# Nanobody substitutions against a Ralstonia pickettii DUF6471 protein

The target was a DUF6471 domain-containing protein from Ralstonia pickettii, possibly just one domain of it: MGVPESVRGAESKIQRGSFRFSFFIQILKALDSEYPAQWEPYLETDDSWETAAARILRHELDASDMDIHTFAMRLSEMEISIEAETLESIVSLGEFPFSLVLQLSSFAPVSQLCRFVDQKDIEETAGIR

The starting binder was a nanobody (VHH): EVQLVESGGGLVQPGGSLRLSCAASGFVIYFQGMAWFRQAPGKEREGVSGINAQDGSTYYADSVKGRFTISSDNAKNTVYLQMNSLRPEDTAVYYCARLLFGDVDEDTLGDVDYWGKGTLVTVSS

In silico complex, binder last:
Amino acid sequence: MGVPESVRGAESKIQRGSFRFSFFIQILKALDSEYPAQWEPYLETDDSWETAAARILRHELDASDMDIHTFAMRLSEMEISIEAETLESIVSLGEFPFSLVLQLSSFAPVSQLCRFVDQKDIEETAGIR
Amino acid sequence: EVQLVESGGGLVQPGGSLRLSCAASGFVIYFQGMAWFRQAPGKEREGVSGINAQDGSTYYADSVKGRFTISSDNAKNTVYLQMNSLRPEDTAVYYCARLLFGDVDEDTLGDVDYWGKGTLVTVSS
Repeated sequence: MGVPESVRGAESKIQRGSFRFSFFIQILKALDSEYPAQWEPYLETDDSWETAAARILRHELDASDMDIHTFAMRLSEMEISIEAETLESIVSLGEFPFSLVLQLSSFAPVSQLCRFVDQKDIEETAGIR
Repeated sequence: EVQLVESGGGLVQPGGSLRLSCAASGFVIYFQGMAWFRQAPGKEREGVSGINAQDGSTYYADSVKGRFTISSDNAKNTVYLQMNSLRPEDTAVYYCARLLFGDVDEDTLGDVDYWGKGTLVTVSS
């Protein structure tokens, strides 16, 4: 088990989801781990991990009938203040933390994600040595 | 394409001040852990300071506490390092870095996923 600095420190960082979602999906593929079936088309391409992350989040927003403006407003209700234009940029670049996906799921459930969150003490192994 | 471009380095007398800037492109700093490192001649690169641009939490190495201040301007996608009361031992190439994790502490500064090219700071009389 390769935890970056200390076991407690690594668990805290993983549990908060502060690492990029593109890194998370890269690790899932590297470990041949399960992931929500609706993500598979975006992970079977030659695209960068960032592009895949962007497409997955866009898919989940579309599945929830939620546009970027509504997403930004819901985040502000959780005391996460971000302009819709900035959020659009972050989503399009695929450079957002896993915590943003968790926040989306709190008000627009991402199908099967909670299985992954429990299953993903892989987060401990993602910070390996 | 991710880029980090440092600026603001130069020659300054002991006791003086400089402000370094790190302009980021290819990503938005809002959710990111960002940090400054430095490497003095003949020494290992060391962490100086870090900031989580979302919540403003910060980390400082003991050698710079009280003299250096890290900050971010999310609208300009830029991180700053205000360096006051400069000493000759602060002479180094200063690097902007993006961290793997958004959290900033002594441990997370060890997990850099992107480095800037650096800007030279020379503190000399």

The site included a basic stretch of the target, from Lys13 to Arg20, and a hydrophobic patch formed by Ile80, Ile82, Ile90, Pro97 and Leu100, with Glu95 nearby. Residues are numbered sequentially along each chain, without an antibody scheme. Every structure and outcome here was predicted, and nothing was measured.

## R98V

R98V, in CDR3, ranked far worse than the starting design. Binder Arg98 had formed a salt bridge with target Glu95 and rested against target Arg20, despite their shared positive charge. With valine, the nanobody could not be placed reliably. Relieving the repulsion apparently did not make up for losing the long, charged side chain.

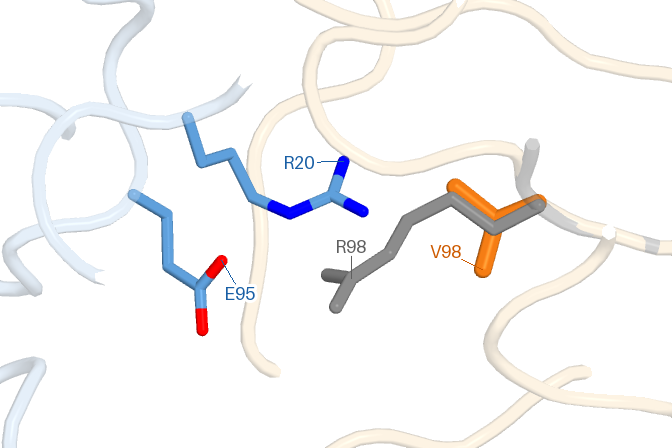
R98V laid onto the earlier design's pose near target Arg20 and Glu95, with the old side chain gray, the new one orange and target residues blue. Here and below, any dashes link polar atoms that lie close in one sampled model; the text follows the consensus of the predictions, so the two can differ.

## V28D/L100E/F101G

The calculation strongly disfavored V28D/L100E/F101G, and the starting design stayed. Binder Val28 had touched target Ile90, binder Leu100 had met target Phe23, and binder Phe101 had lain against target Lys13 and Phe19. The mutant gave no dependable complex. Trading hydrophobic side chains for acids and a glycine plausibly cost nonpolar contact, but no single substitution could be blamed.

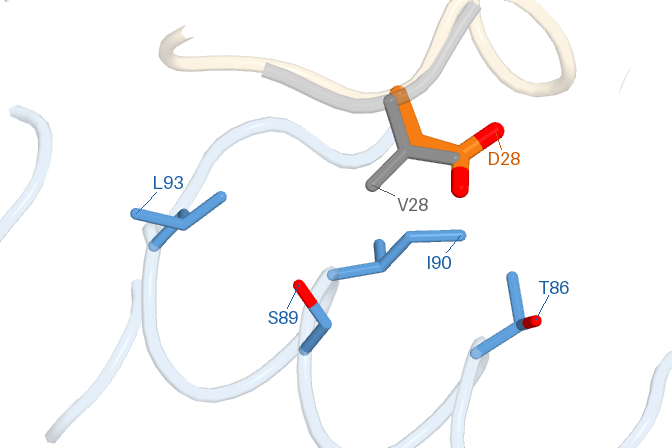
V28D laid onto the earlier design's pose, with target Thr86, Ser89, Ile90 and Leu93.

## V28N

V28N ranked about level with the starting design and was not kept. Asparagine touched target Ile90 as valine had, so this CDR1 position tolerated a small, neutral polar residue. Binder Tyr30 gained contact with target Ile80, and binder Asp105 formed a salt bridge with target Lys13, without evident benefit.

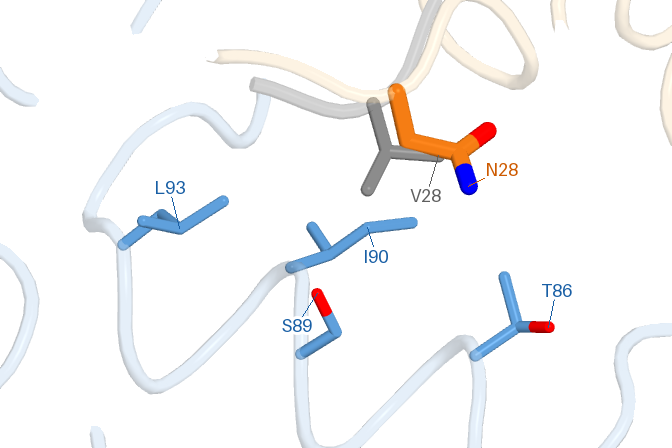
V28N beside target Thr86, Ser89, Ile90 and Leu93.

## F27Y

F27Y was favored by the calculation and became the best design so far. Either ring lay against target Glu95, and the added hydroxyl made no identified hydrogen bond to the target. Elsewhere, binder Phe31 reached target Ile80, and binder Asp105 paired with target Lys13. That salt bridge had also appeared in V28N, so the contacts did not clearly explain the gain.

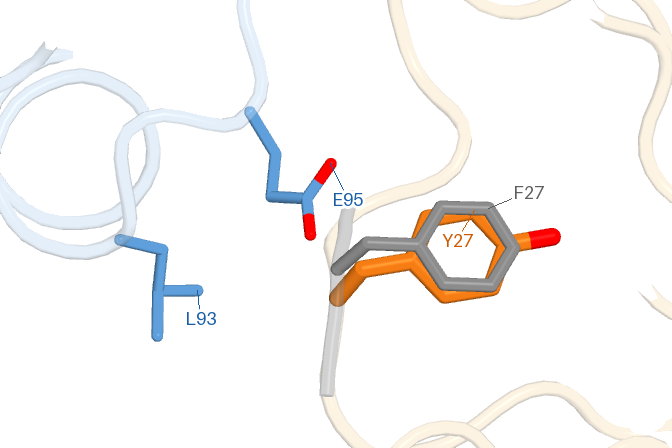
F27Y with target Leu93 and Glu95.

## Y30R/R98K/F101Y

Made on the Tyr27 design, Y30R/R98K/F101Y ranked much worse and was dropped. Binder Tyr30 had hydrogen-bonded to the backbone of target Ser81 and covered target Ile82 and Ile90. Binder Arg98 had paired with target Glu95, and binder Phe101 had met target Lys13 and Phe19. No trustworthy arrangement emerged for the mutant. Arginine may have suited the isoleucine patch poorly, or lysine may have lacked arginine's reach, but the substitutions were not separated.

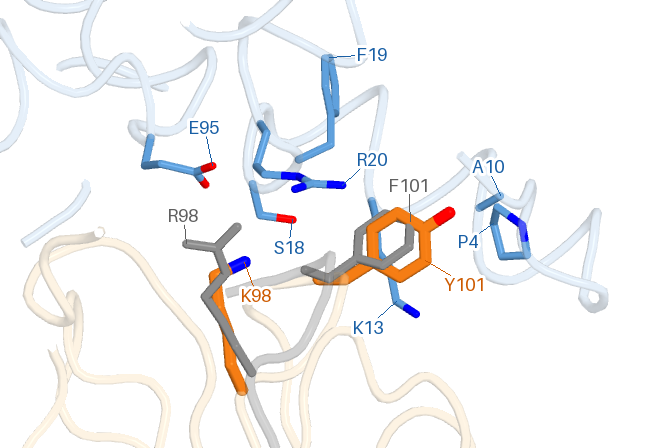
F101Y and R98K with target Pro4, Ala10, Lys13, Ser18, Phe19, Arg20 and Glu95.

## L100P

L100P was heavily disfavored relative to the Tyr27 design, which stayed. Binder Leu100 had leaned on target Phe23, and with proline the nanobody's placement became uncertain. Proline is shorter, restricts the backbone and has no amide hydrogen. In this version of CDR3, either the lost contact or an altered loop shape could have been responsible.

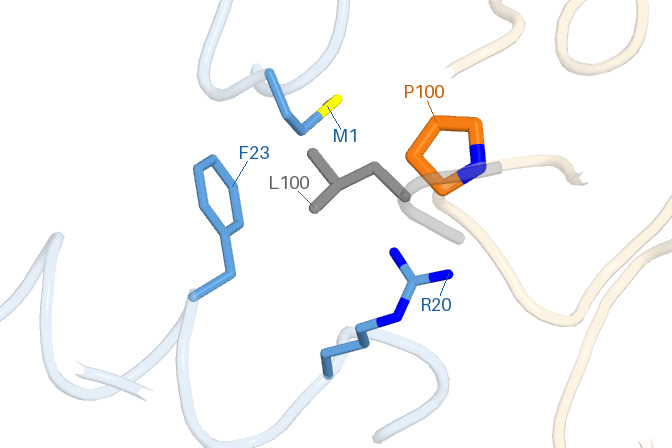
L100P near target Met1, Arg20 and Phe23.

## V28P/L100P/G102L

V28P/L100P/G102L ranked better than the Tyr27 design, and all three substitutions were carried forward. Binder Pro28 kept valine's contact with target Ile90 and added target Thr86. Binder Pro100 gave up target Phe23 and only grazed target Ser18, Phe19 and Arg20. Binder Leu102 preserved glycine's backbone-to-backbone hydrogen bond with target Ser18, added another from its backbone to that serine, and reached target Pro97.

There were losses too. Binder Arg98 no longer rested on target Arg20, binder Phe101 left target Lys13, and binder Asp103 exchanged its hydrogen bond to target Ser18 for simple contact. Since L100P alone had been disfavored, one or both companions must have changed its effect. Leu102 may have supplied a replacement hydrophobic anchor for CDR3, although its share was not isolated from that of Pro28.

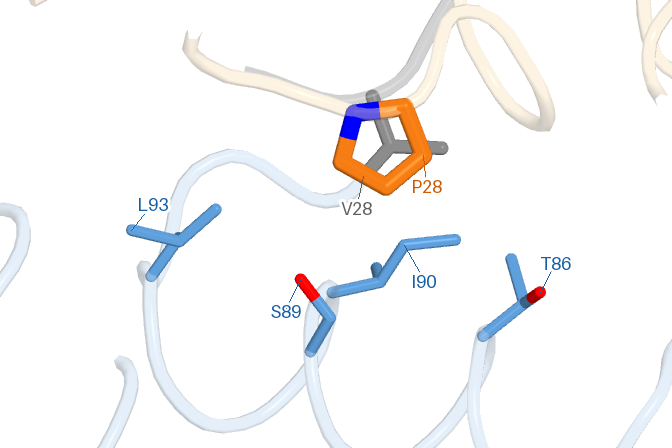
V28P with target Thr86, Ser89, Ile90 and Leu93.

## D107S

The ranking hardly moved with D107S, and aspartate was retained. Binder Asp107 had touched target Ser6, whereas serine made no consistent contact with the target. Neither that contact nor the negative charge appeared to matter much.

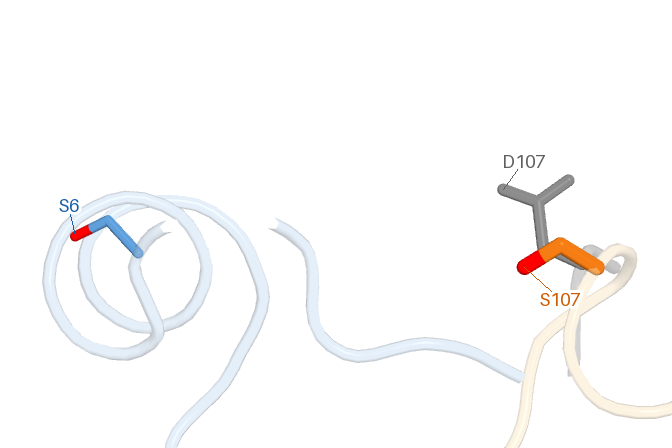
D107S and target Ser6.

## R98G/L102A/D103A

R98G/L102A/D103A ranked far worse than the best design so far and was discarded. The substitutions removed the side chains that linked binder Arg98 to target Glu95, binder Leu102 to target Pro97, and binder Asp103 to target Arg16. Asp103 had also touched target Lys13 and Ser18. No reliable complex was predicted, which was consistent with losing salt bridges and hydrophobic contact together, though the cost of each remained unknown.

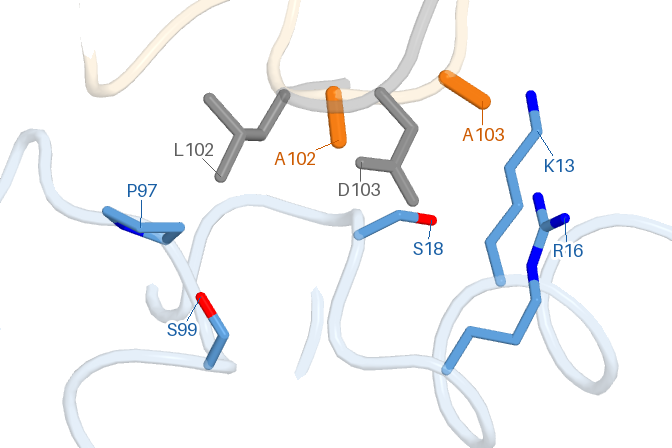
D103A and L102A with target Lys13, Arg16, Ser18, Pro97 and Ser99.

## Y27F

The calculation favored Y27F, a return to the starting residue, and this mutant became the best design so far. Tyrosine and phenylalanine both only brushed target Leu93 and Glu95, so the contacts offered no explanation. The opposite substitution had been favored before V28P/L100P/G102L was introduced. The preference may therefore have depended on the surrounding binder sequence, perhaps the adjacent Pro28.

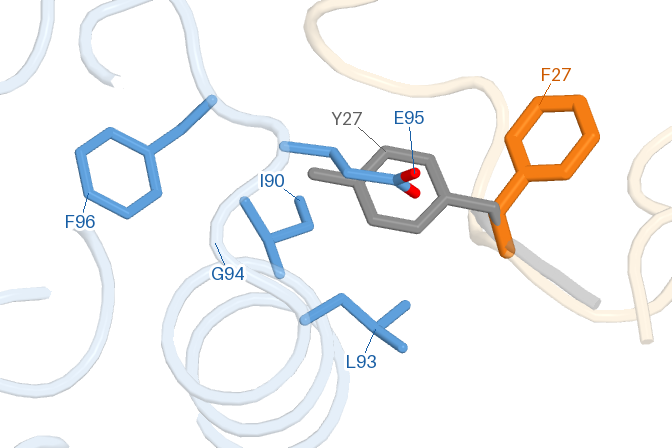
Y27F among target Ile90, Leu93, Gly94, Glu95 and Phe96.

## D107W

D107W was neither favored nor disfavored against the new Phe27 design, and it was not adopted. Binder Asp107 had made only glancing contact with target Lys13, while tryptophan lay against target Ala10. Binder Asp103 and Asp105 also gained contact with target Lys13. With both serine and tryptophan tolerated, position 107 looked peripheral.

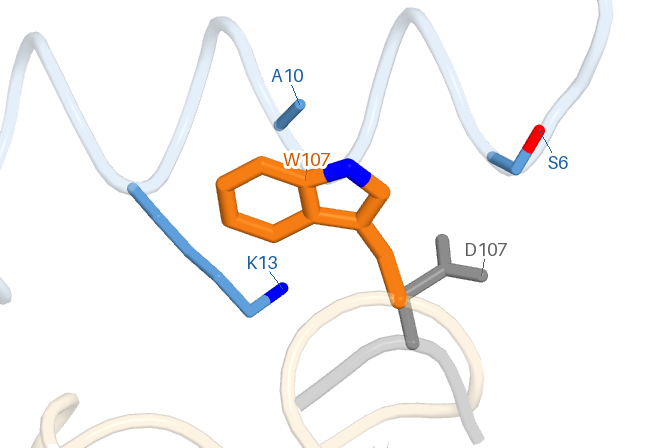
D107W near target Ser6, Ala10 and Lys13.

## Q32I

Q32I ranked much worse, so glutamine stayed. Binder Gln32 had hydrogen-bonded to target Arg20 and to the backbone of target Glu95, linking the two stretches of the site. The isoleucine mutant had no convincing placement. Its branched hydrocarbon side chain can neither donate nor accept a hydrogen bond, which probably made it unsuitable for this polar spot.

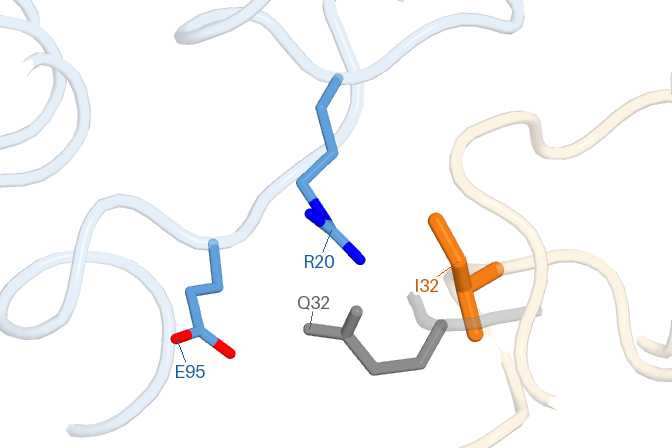
Q32I with target Arg20 and Glu95.

## P100G

P100G left the ranking essentially unchanged, and proline was kept. Glycine skimmed target Ser18, Phe19 and Arg20 just as proline had. Because the most flexible residue could stand in for the most constrained one, proline's rigidity did not seem necessary here.

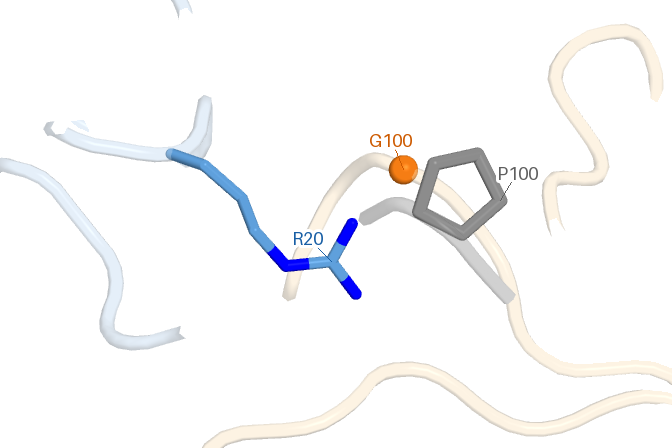
P100G beside target Arg20.

## D113N

D113N was strongly disfavored by the calculation and was set aside. The salt bridge from binder Asp113 to target Arg20 became a hydrogen bond from asparagine. The backbone of binder Pro100 also gained a hydrogen bond to that arginine, but this did not compensate. Aspartate and asparagine are nearly the same size, so the result pointed to the negative charge, which may have helped target Arg20 sit close to binder Arg98.

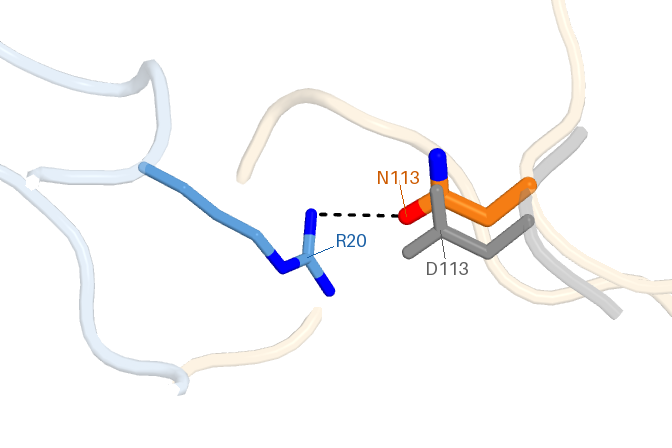
D113N and target Arg20.

## P100L

Restoring the starting leucine with P100L gave a far worse ranking, and Pro100 remained. Where proline had made only light contact, leucine settled against target Phe19 and Phe23 and formed a backbone-to-backbone hydrogen bond with target Arg20. Binder Arg98 regained contact with that arginine, but binder Leu102 lost target Pro97.

The two leucines may have called for incompatible placements of CDR3. That would fit the whole series, in which leucine at 100 was preferred alongside Gly102, while proline or glycine was preferred alongside Leu102. Richer contact at the substituted position did not ensure a better design.

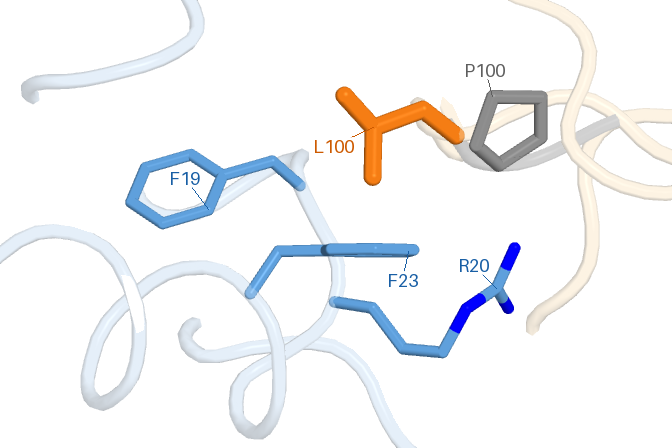
P100L with target Phe19, Arg20 and Phe23.

## R98W

The calculation sharply disfavored R98W, and arginine stayed. Tryptophan lay against target Arg20 and Glu95, and binder Pro100 gained a backbone-to-backbone hydrogen bond with target Arg20, but the salt bridge to Glu95 was gone. Small valine and bulky tryptophan had now both ranked far worse as single substitutions, suggesting that charge pairing mattered more here than filling space.

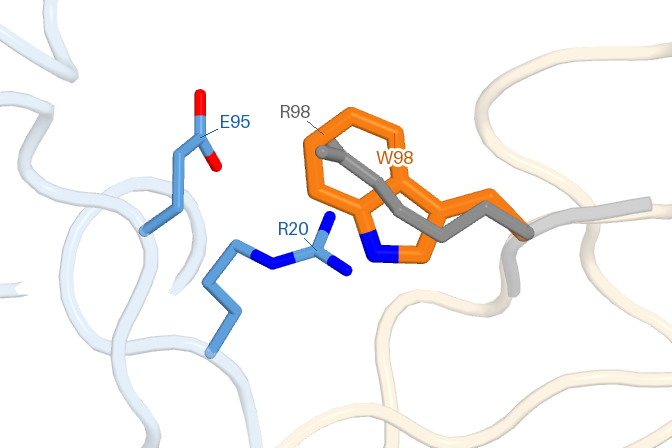
R98W near target Arg20 and Glu95.

## F31W/F101T/D103H

F31W/F101T/D103H ranked far worse than the best design so far and was not kept. Binder Phe31 had sat among target Ile80, Ile82, Ile90, Pro97 and Leu100. Binder Phe101 had covered target Ser18 and Phe19, and binder Asp103 had touched target Ser18 and paired with target Arg16. The mutant could not be positioned with confidence. Tryptophan may have crowded the patch, threonine offered less nonpolar surface, and histidine lacked the negative charge, so any of them could have contributed.

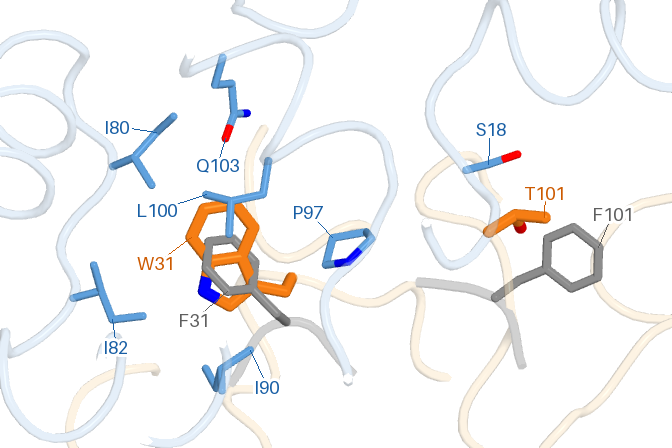
F31W and F101T with target Ser18, Ile80, Ile82, Ile90, Pro97, Leu100 and Gln103.

## The final design and what the predictions favored

The best design overall ranked far better than the start. It differed only by V28P/L100P/G102L, since position 27 had returned to phenylalanine.

Final sequence: EVQLVESGGGLVQPGGSLRLSCAASGFPIYFQGMAWFRQAPGKEREGVSGINAQDGSTYYADSVKGRFTISSDNAKNTVYLQMNSLRPEDTAVYYCARLPFLDVDEDTLGDVDYWGKGTLVTVSS

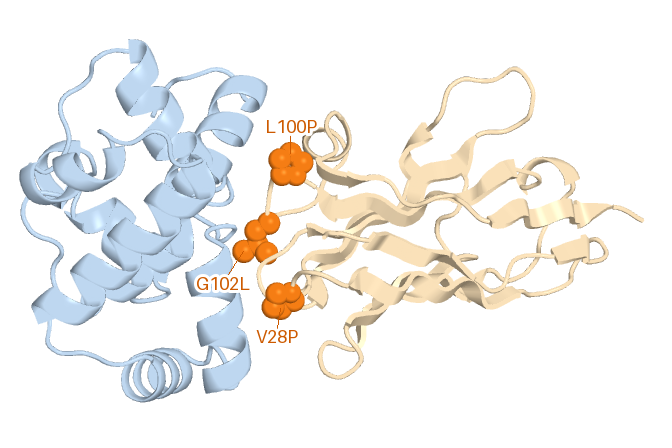
The whole final complex, with the target pale blue, the binder pale orange and side chains that differ from the start shown as orange spheres.

The predictions favored nonpolar cover over the target's hydrophobic patch, supplied by binder Pro28, Tyr30 and Phe31, with Leu102 reaching target Pro97. Binder Phe101 lay on target Phe19, while the backbones of binder Leu99 and Leu102 bonded to target Arg20 and Ser18, respectively. Binder Asp103 and Asp105 paired with target Arg16 and Lys13. These roles rested on modelled contacts and, in part, on combined substitutions.

Single substitutions gave the clearest evidence around target Arg20 and Glu95. There the predictions favored a binder with a hydrogen-bonding glutamine at 32, a positive arginine at 98 and a negative aspartate at 113. Binder position 107 was permissive, and the preferred aromatic residue at 27 varied with the background. For predicted binding, the changes to avoid were neutralizing 98 or 113, making 32 hydrophobic, and choosing position 100 without regard to the rest of the binder: leucine suited the original loops, whereas proline or glycine suited those carrying Pro28 and Leu102.